A phenylalanine on a loop of the target, formylmethanofuran dehydrogenase from Methanomicrobia, marks one end of this binding site. From there the surface runs across hydrophobic strand residues to a helix bordered by acidic side chains. A 78-residue minibinder lays its third helix along it. All structures and binding outcomes here are computed, and none has experimental support.

Target sequence: MAGDEMRIVTFRDIFQSEAQEMGRYSQEYQDLSAVVRLDQLDMKRLGLKDGQRVAVEGDSGTVVVTARTSDESPHPGVALMPNSPWSNRLVPEETDESRIPEFKNLKGRIVATEEKVKPISELLEELKG

Starting binder: SNPADDKKVMGQMEPLLALVPKAIEARDDKKQDEYLAQLKDLVGMLRNPKYKDEYRYRYGKAANSVSQSRAIRVARGQ

Predicted structure:
């Protein structure tokens, strides 16, 4: 089996922040937040198409998001995710509560899935537990 | 303000938009932040909704490229 482990790094997305102000329960916010952006080469190697549902499987958790082809300069081996309730499922519980890290650097695998992206209400309910 | 004011604001934004990718390539985070702050203020000055929507999008793309380029450096041990 090829090693498909990738670096997963979070970033701040301006359009996502604007959509959050309009309504964090909106489909627009979910569409902008529940994504992983992959280099063109990684999309090809993983057999993924733009818009395909994937599971991002990290050491601390798994989350289902939509894969999108990145329009940034080439970054093979590095997957980009907006900071969001979805990407937070991959973050260790030990994250320092006194400071919100601007960029989280994680490891994980990205695999196609038939599972659905969970809406934010479901994600938030699971955190209460 | 009027159409001439928007043209002046857009004229100030264009060089800043061109400088952001250069500041990214140079890894000059301070200039990246400075240019983005100026772009954000200038977008807020636009009156015409078509121009404002266009330049807001271009500002957002520039800001995202700054954030993503820094994230990529973190992933690679920068």
């Amino acid at each position: 089996m090829a090693g498909d482990e990738m670096r997963i790094v979070t970033f701040r997305d301006i359009f996502q922040s604007e959509a959050q102000e309009m309504g964090r329960y909106s489909q627009e916010y979910q569409d902008l937040s529940a994504v992983v952006r992959l280099d063109q080469l990684d999309m090809k190697r993983l057999g993924l198409k733009d818009g395909q549902r994937v599971a991002v499987e990290g050491d601390s958790g798994t989350v289902v998001v939509t894969a999108r082809t990145s329009d940034e300069s080439p970054h093979p081996g590095v997957a980009l995710m907006p900071n969001s309730p979805w990407s937070n499922r991959l973050v260790p519980e030990e994250t320092d509560e006194s400071r919100i890290p601007e960029f989280k650097n994680l490891k994980g695998r990205i695999v196609a899935t038939e599972e659905k992206v969970k809406p934010i209400s479901e994600l938030l309910e699971e955190l209460k537990g | 303000s009027n159409p001439a004011d928007d043209k002046k604001v857009m004229g100030q934004m264009e060089p800043l938009l061109a400088l952001v990718p250069k500041a990214i390539e140079a890894r000059d985070d301070k200039k990246q932040d400075e240019y983005l702050a100026q772009l954000k203020d200038l977008v807020g000055m636009l009156r015409n909704p078509k121009y404002k929507d266009e330049y807001r999008y271009r500002y957002g793309k520039a800001a995202n490229s700054v954030s993503q380029s820094r994230a990529i450096r973190v992933a690679r041990g920068q």

Each round is compared with the baseline, the best design so far. Changed residues belong to the binder and sit on its third helix unless stated otherwise, and the residues they contact belong to the target.

## Round 1: positions 64 and 76

In N64T+R76M, Asn64 starts out hydrogen-bonded to target Asp13 and the Ile14 backbone, while Arg76 only grazes the region around His75. Introduced into this binder, the pair is a predicted setback for binding. Thr64 rests on Phe11 and Met76 on His75 and Val78. These nonpolar contacts probably fail to repay the lost hydrogen bonds.

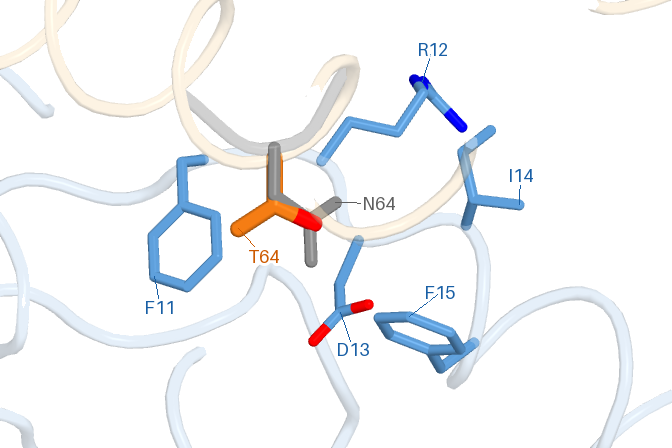
N64T beside target Phe11, Asp13 and Ile14, with the old side chain gray, the new one orange and target residues blue. Each close-up shows one of several predicted models, with close polar atoms joined by dashes; a bond that most other predictions lack is treated as absent in the text.

## Round 2: positions 64, 65, 67 and 68

N64F+S65Y+S67D+Q68D replaces Asn64, Ser65 (bonded to target Glu72), Ser67 (bonded to the Arg12 backbone) and Gln68 (against Phe11, Glu72 and Leu80). The predicted outcome for engagement of the target is a large loss. The binder has no reliable placement. Stripping hydrogen bonds while adding acids near Asp13 and Glu72 is a plausible cause.

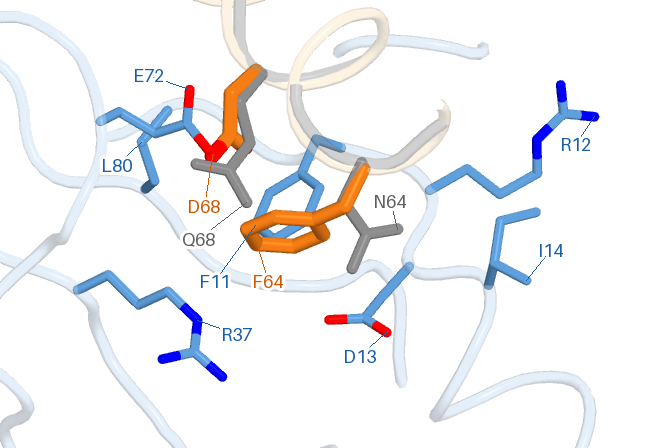
N64F and Q68D, overlaid on the earlier design's pose, with target Phe11, Asp13, Glu72 and Leu80.

## Round 3: positions 65 and 71

S65L+A71L alters the serine bonded to target Glu72 and the alanine lying against Val9 and Phe103. Carrying both, the binder is predicted to bind far worse than the baseline. No dependable complex emerges. Leucine cannot hydrogen-bond through its side chain at 65, and it may be too bulky at 71.

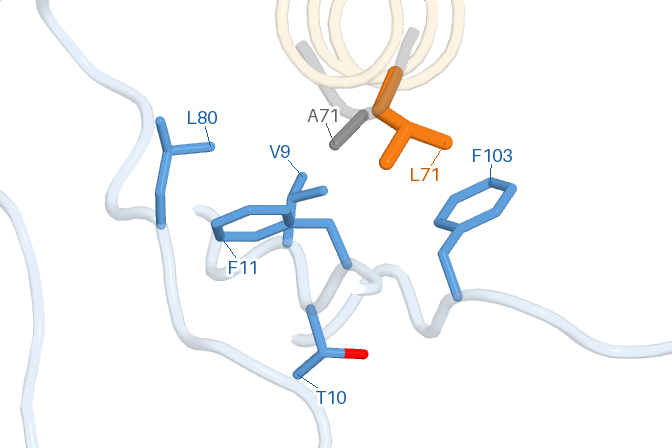
A71L with target Val9, Phe11 and Phe103.

## Round 4: positions 59, 71, 72 and 75

Y59A+A71L+I72Y+A75L changes Tyr59, which has no steady partner, along with Ala71, Ile72 (on target His75 and Leu80) and Ala75 (on Val9 and Val78). With these, the binder may well bind far less avidly in the model. Its position becomes uncertain, perhaps because enlarged side chains hold the helix off the target's strands.

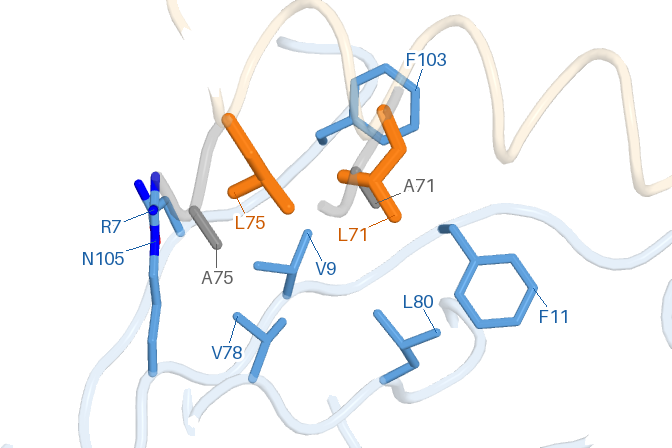
A71L and A75L with target Val9, Val78 and Phe103.

## Round 5: position 75

A75G removes the methyl group that meets target Val9 and Val78. The model suggests that it leaves affinity higher than before, and A75G joins the baseline. Gly75 only brushes Arg7, Val9, Val78 and Asn105. Glycine usually costs helix stability, but so near the chain's end that cost may be small, and the helix may settle closer.

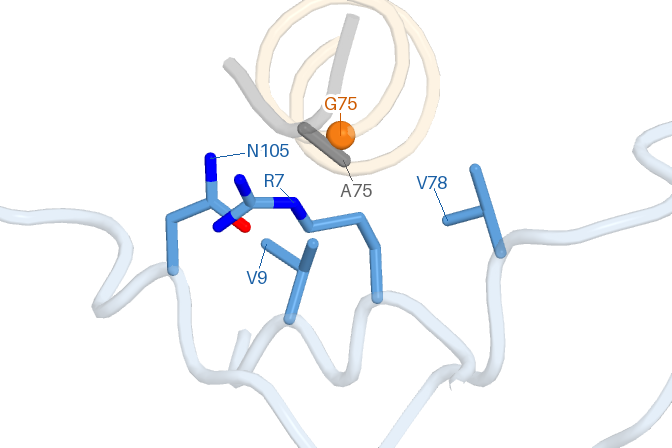
A75G with target Arg7, Val9, Val78 and Asn105.

## Round 6: position 74

Val74 nestles among target Val9, Phe103 and Asn105, with a backbone hydrogen bond to Asn105. Logged V74R. Predicted affinity: maintained, so the baseline stays. Arg74 bonds to the Thr10 backbone and Gly75 gains a backbone bond to Arg7, while binder Arg70 and Ala71 leave Phe103. The polar gains seem to offset the lost packing.

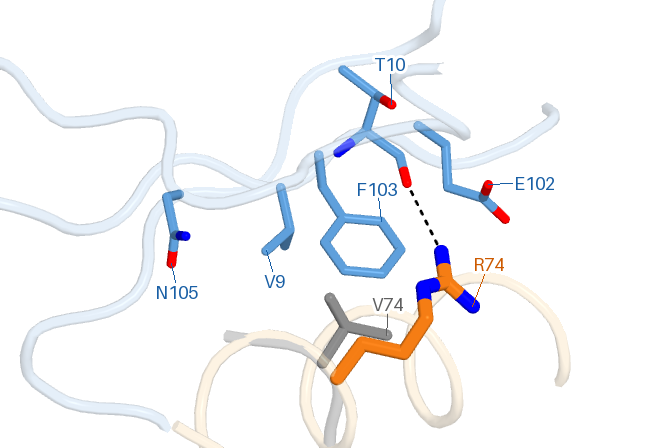
V74R with target Val9, Thr10, Phe103 and Asn105.

## Round 7: positions 68 and 72

Q68N+I72M shortens the glutamine on target Phe11, Glu72 and Leu80 and swaps the isoleucine on Glu72, His75 and Leu80. Introduced together, they are a major predicted setback for binding. Asn68 keeps the same partners, but Met72 loses Leu80, and binder Ser67 loses its bond to Arg12. The shorter amide and flexible methionine may seat the helix less snugly.

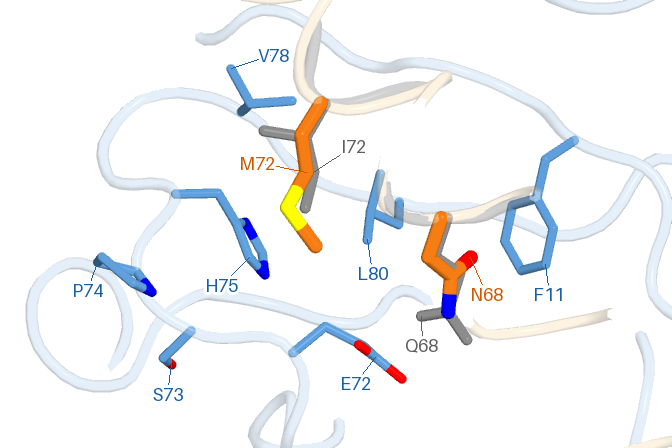
Q68N and I72M with target Phe11, Glu72, His75 and Leu80.

## Round 8: positions 70 and 75

R70L+G75Q changes the arginine lying on target Phe103 and the glycine skimming the strands. The computed outcome for engagement is a large loss. Leu70 still meets Phe103 and Gln75 reaches Arg7 and Val9, and a salt bridge appears between binder Lys40 and target Glu102. However, binder Ala63 leaves Ile14, and Val74 leaves Val9 and Phe103. Bulk at 75 may lever the helix out of place.

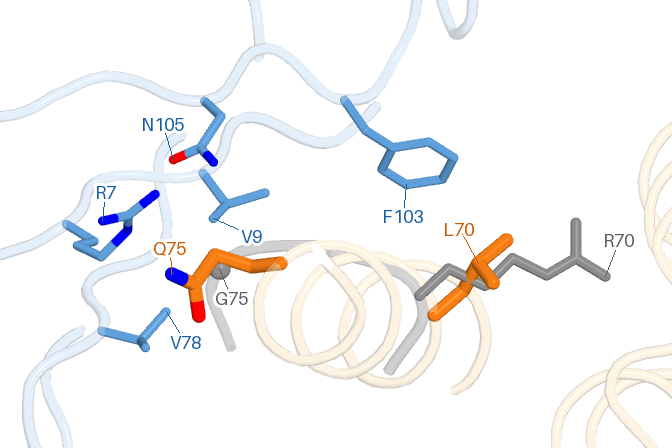
R70L and G75Q with target Arg7, Val9 and Phe103.

## Round 9: positions 63 and 67

A63V+S67A enlarges the alanine on target Ile14 and removes the hydroxyl bonded to the Arg12 backbone. Carrying both, the binder is predicted to bind better than the baseline, and both are kept. Val63 stays on Ile14, while Ala67 just skims Phe11, Arg12 and Phe103. Valine may cover Ile14 more fully and alanine may steady the helix, though their effects cannot be separated.

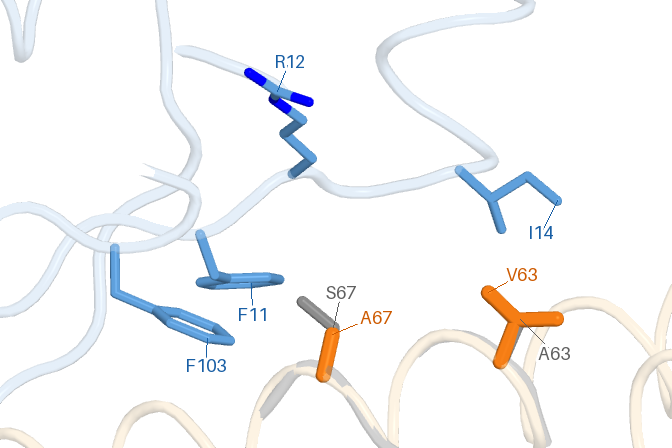
A63V and S67A with target Phe11, Arg12, Ile14 and Phe103.

## Round 10: positions 9 and 34

V9I+E34A alters the binder's own Val9 in its first helix and Glu34 in its second, neither in steady contact with the target. With these, the binder is expected to bind much as before, and neither is adopted here. The new residues also stay clear of the interface, which probably explains the indifference.

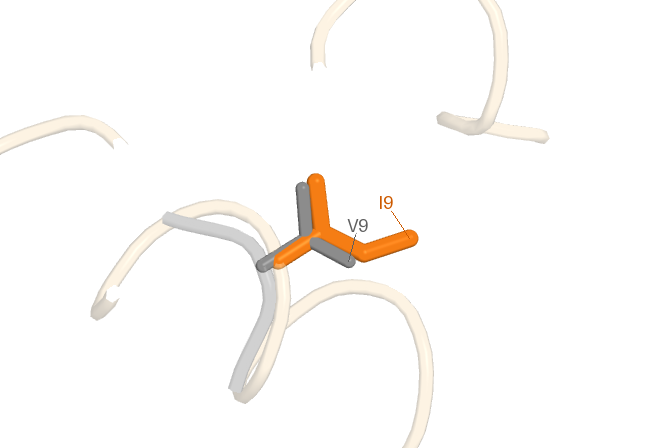
V9I in the binder, with no target residue near enough to draw.

## Round 11: positions 60, 63, 71 and 76

G60F+V63Q+A71Y+R76L replaces Gly60 (grazing target Ile14 and Phe15), Val63 (on Ile14), Ala71 (on Val9 and Phe103) and Arg76 (on His75). The model suggests that affinity ends up far lower than before. The binder finds no convincing orientation. Aromatic rings may simply not fit where glycine and alanine faced the target.

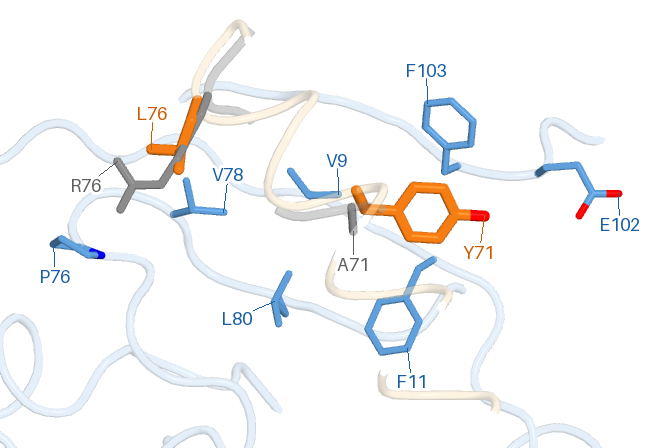
A71Y and R76L with target Val9, Pro76, Val78 and Phe103.

## Round 12: positions 9, 25, 56 and 61

Binder Val9 and Glu25, in the first helix, have no steady partners. Arg56 forms a salt bridge with target Glu18, and Lys61 forms one with Asp71 while lying on Phe15. Logged V9I+E25A+R56H+K61R. Predicted affinity: improved, and all four enter the baseline.

His56 both hydrogen-bonds to Glu18 and packs against it, and Arg61 keeps the lysine's contacts. Ile9 and Ala25 remain off the interface. A closer fit at Glu18 could contribute, but no single change can be credited.

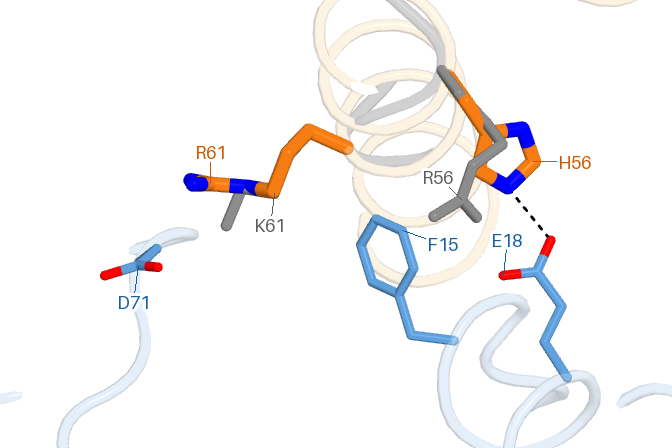
R56H and K61R with target Phe15, Glu18 and Asp71.

## Round 13: position 72

I72L rearranges the branching of the side chain on target His75 and Leu80. Introduced into this binder, it is a predicted setback for binding. Leu72 adds Val78 and binder Ala67 settles on Phe11, but Arg70 loses Phe103 and Val74 loses Val9 and Asn105. Leucine's shape appears to shift the helix at its neighbors' expense.

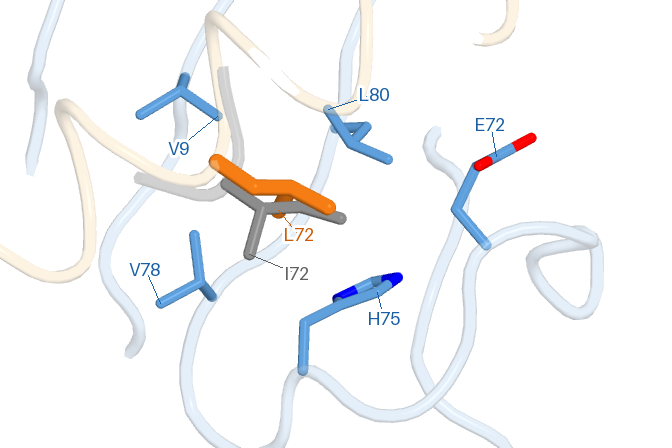
I72L with target His75, Val78 and Leu80.

## Round 14: position 61

R61Q neutralizes the residue that lies on target Phe15 and pairs with Asp71. The predicted outcome for engagement is essentially no change, and Arg61 stays. Gln61 keeps the Phe15 contact without the salt bridge, suggesting that this charge pair adds little.

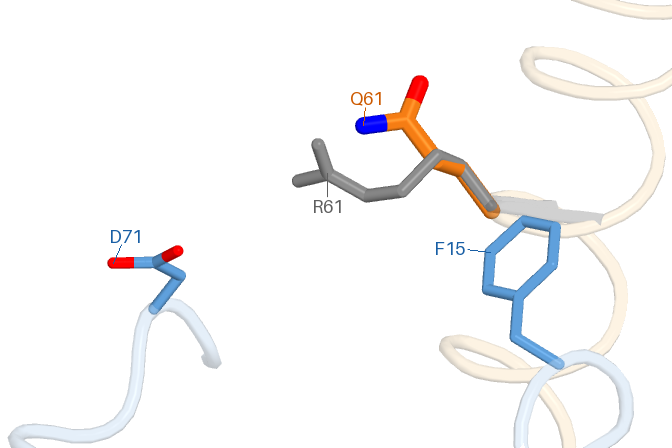
R61Q with target Phe15 and Asp71.

## Round 15: positions 67 and 70

A67V+R70Q changes the alanine skimming target Phe11, Arg12 and Phe103 and the arginine on Phe103. Carrying both, the binder is predicted to bind worse than the baseline. Val67 now presses on Phe11 and Phe103, and Gln70 keeps Phe103, so the contacts do not explain the drop. Valine's weaker preference for helices is one possibility.

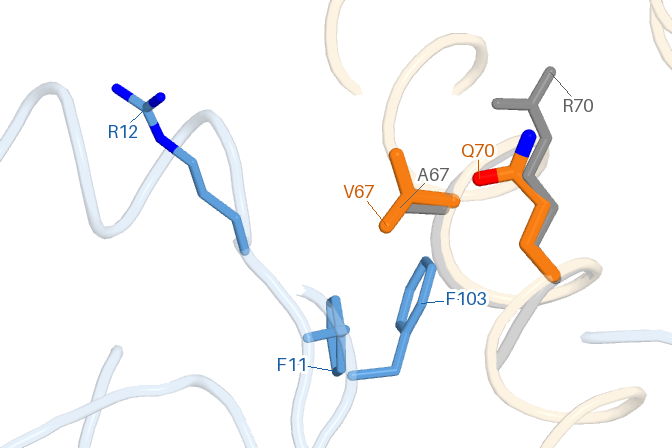
A67V and R70Q with target Phe11, Arg12 and Phe103.

## Round 16: positions 65, 67, 70 and 71

S65A+A67I+R70F+A71L removes the hydroxyl bonded to target Glu72 and alters Ala67, Arg70 and Ala71, which surround Phe103. With these, the modelled binder may well bind far less avidly. No trustworthy arrangement results. The space around Phe103 probably cannot take so much hydrophobic bulk.

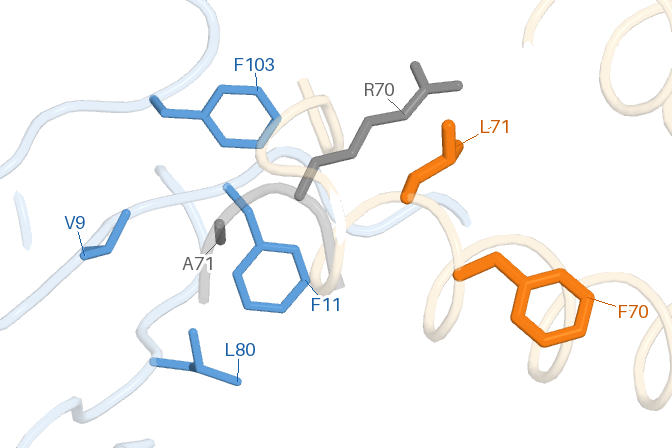
A71L and R70F, overlaid on the earlier design's pose, with target Val9, Phe11 and Phe103.

## Round 17: positions 57, 64, 71 and 76

Y57M+N64W+A71V+R76L replaces Tyr57 (on target Phe15), Asn64 (at Asp13 and Ile14), Ala71 (on Val9 and Phe103) and Arg76 (now bonded to the Pro74 backbone). The model suggests that affinity falls far below the baseline. The complex is poorly defined, possibly because tryptophan cannot reproduce asparagine's compact bonding and valine crowds position 71.

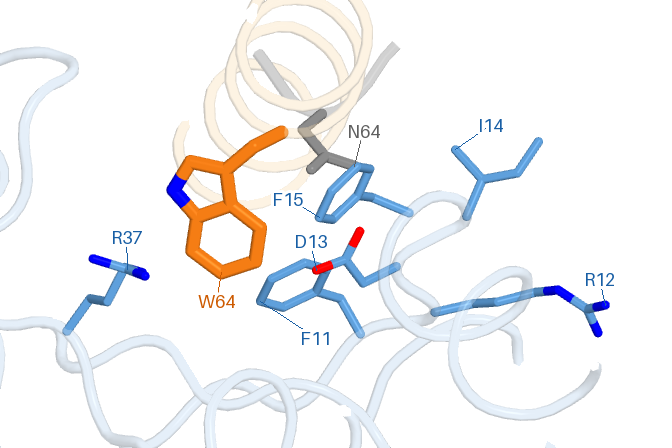
N64W with target Phe11, Asp13, Ile14 and Phe15.

## Round 18: positions 63, 64, 68 and 71

Val63 covers target Ile14, Asn64 bonds beside it, Gln68 lies on Phe11, Glu72 and Leu80, and Ala71 meets Val9 and Phe103. Logged V63Y+N64G+Q68E+A71V. Predicted affinity: greatly worsened. The binder's placement is unresolved. Glycine forfeits the side-chain bonds at 64, and binder Glu68 may repel target Glu72.

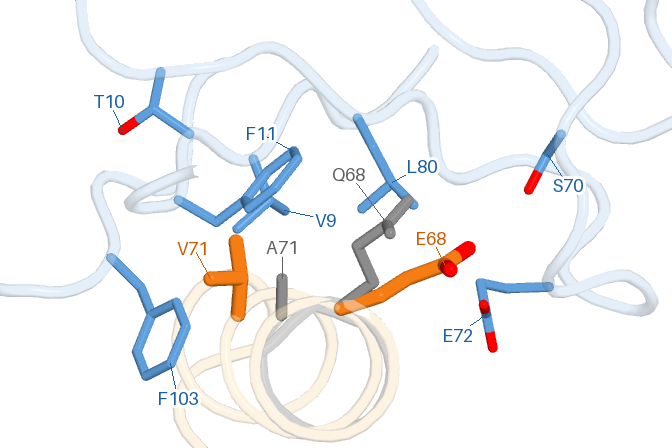
Q68E and A71V, overlaid on the earlier design's pose, with target Val9, Phe11, Glu72 and Phe103.

## Round 19: positions 61 and 64

R61E+N64Q reverses the charge facing target Asp71 and lengthens the amide bonded to Asp13 and Ile14. Introduced together, they are a severe predicted setback for binding. No credible binding mode appears. Although neutral glutamine is tolerated at 61, an acid may repel Asp71, and Gln64 may overshoot its partners.

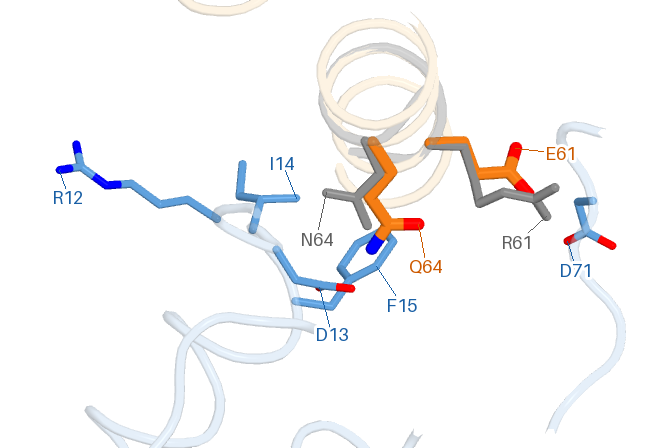
R61E and N64Q, overlaid on the earlier design's pose, with target Asp13, Ile14, Phe15 and Asp71.

## What the target wants

The best design comes from round 12 and carries V9I+E25A+R56H+K61R+A63V+S67A+A75G. It has a confidently modelled interface and is predicted to bind far better than the start.

Final binder: SNPADDKKIMGQMEPLLALVPKAIAARDDKKQDEYLAQLKDLVGMLRNPKYKDEYHYRYGRAVNSVAQSRAIRVGRGQ

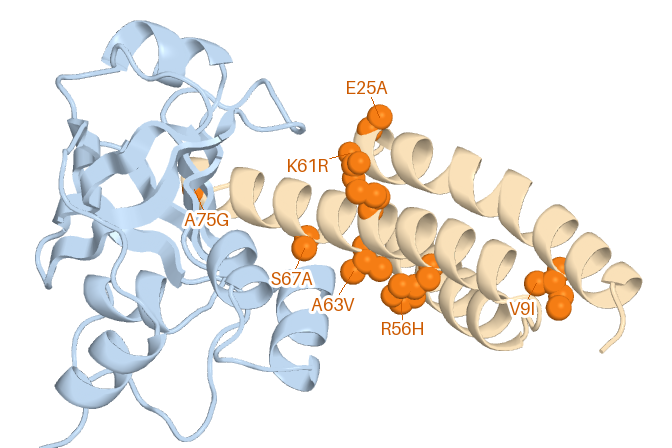
The final complex, with the target pale blue, the binder pale orange and side chains that differ from the start as orange spheres.

The predictions favor a closely seated helix with well-placed polar groups. Binder Asn64 bonds to target Asp13 and the Ile14 backbone, Ser65 bonds to Glu72, and Gln68 spans Phe11, Glu72 and Leu80. Every variant replacing one of these fares worse, though always alongside other changes. Nearby, the best design has His56 at Glu18, Tyr57 on Phe15, and Tyr59 and Val63 on Ile14. Position 61 accepts arginine or glutamine against Phe15.

Toward the target's strands and Phe103, the predictions favor small residues: alanine at binder positions 67 and 71, and glycine at 75. Position 72 prefers isoleucine even to leucine, Arg70 lies on Phe103, and 74 accepts valine or arginine. The predictions argue against bulk at 71 and 75, acids facing target Asp71 or Glu72, and nonpolar replacements for the hydrogen bonds at 64 and 65.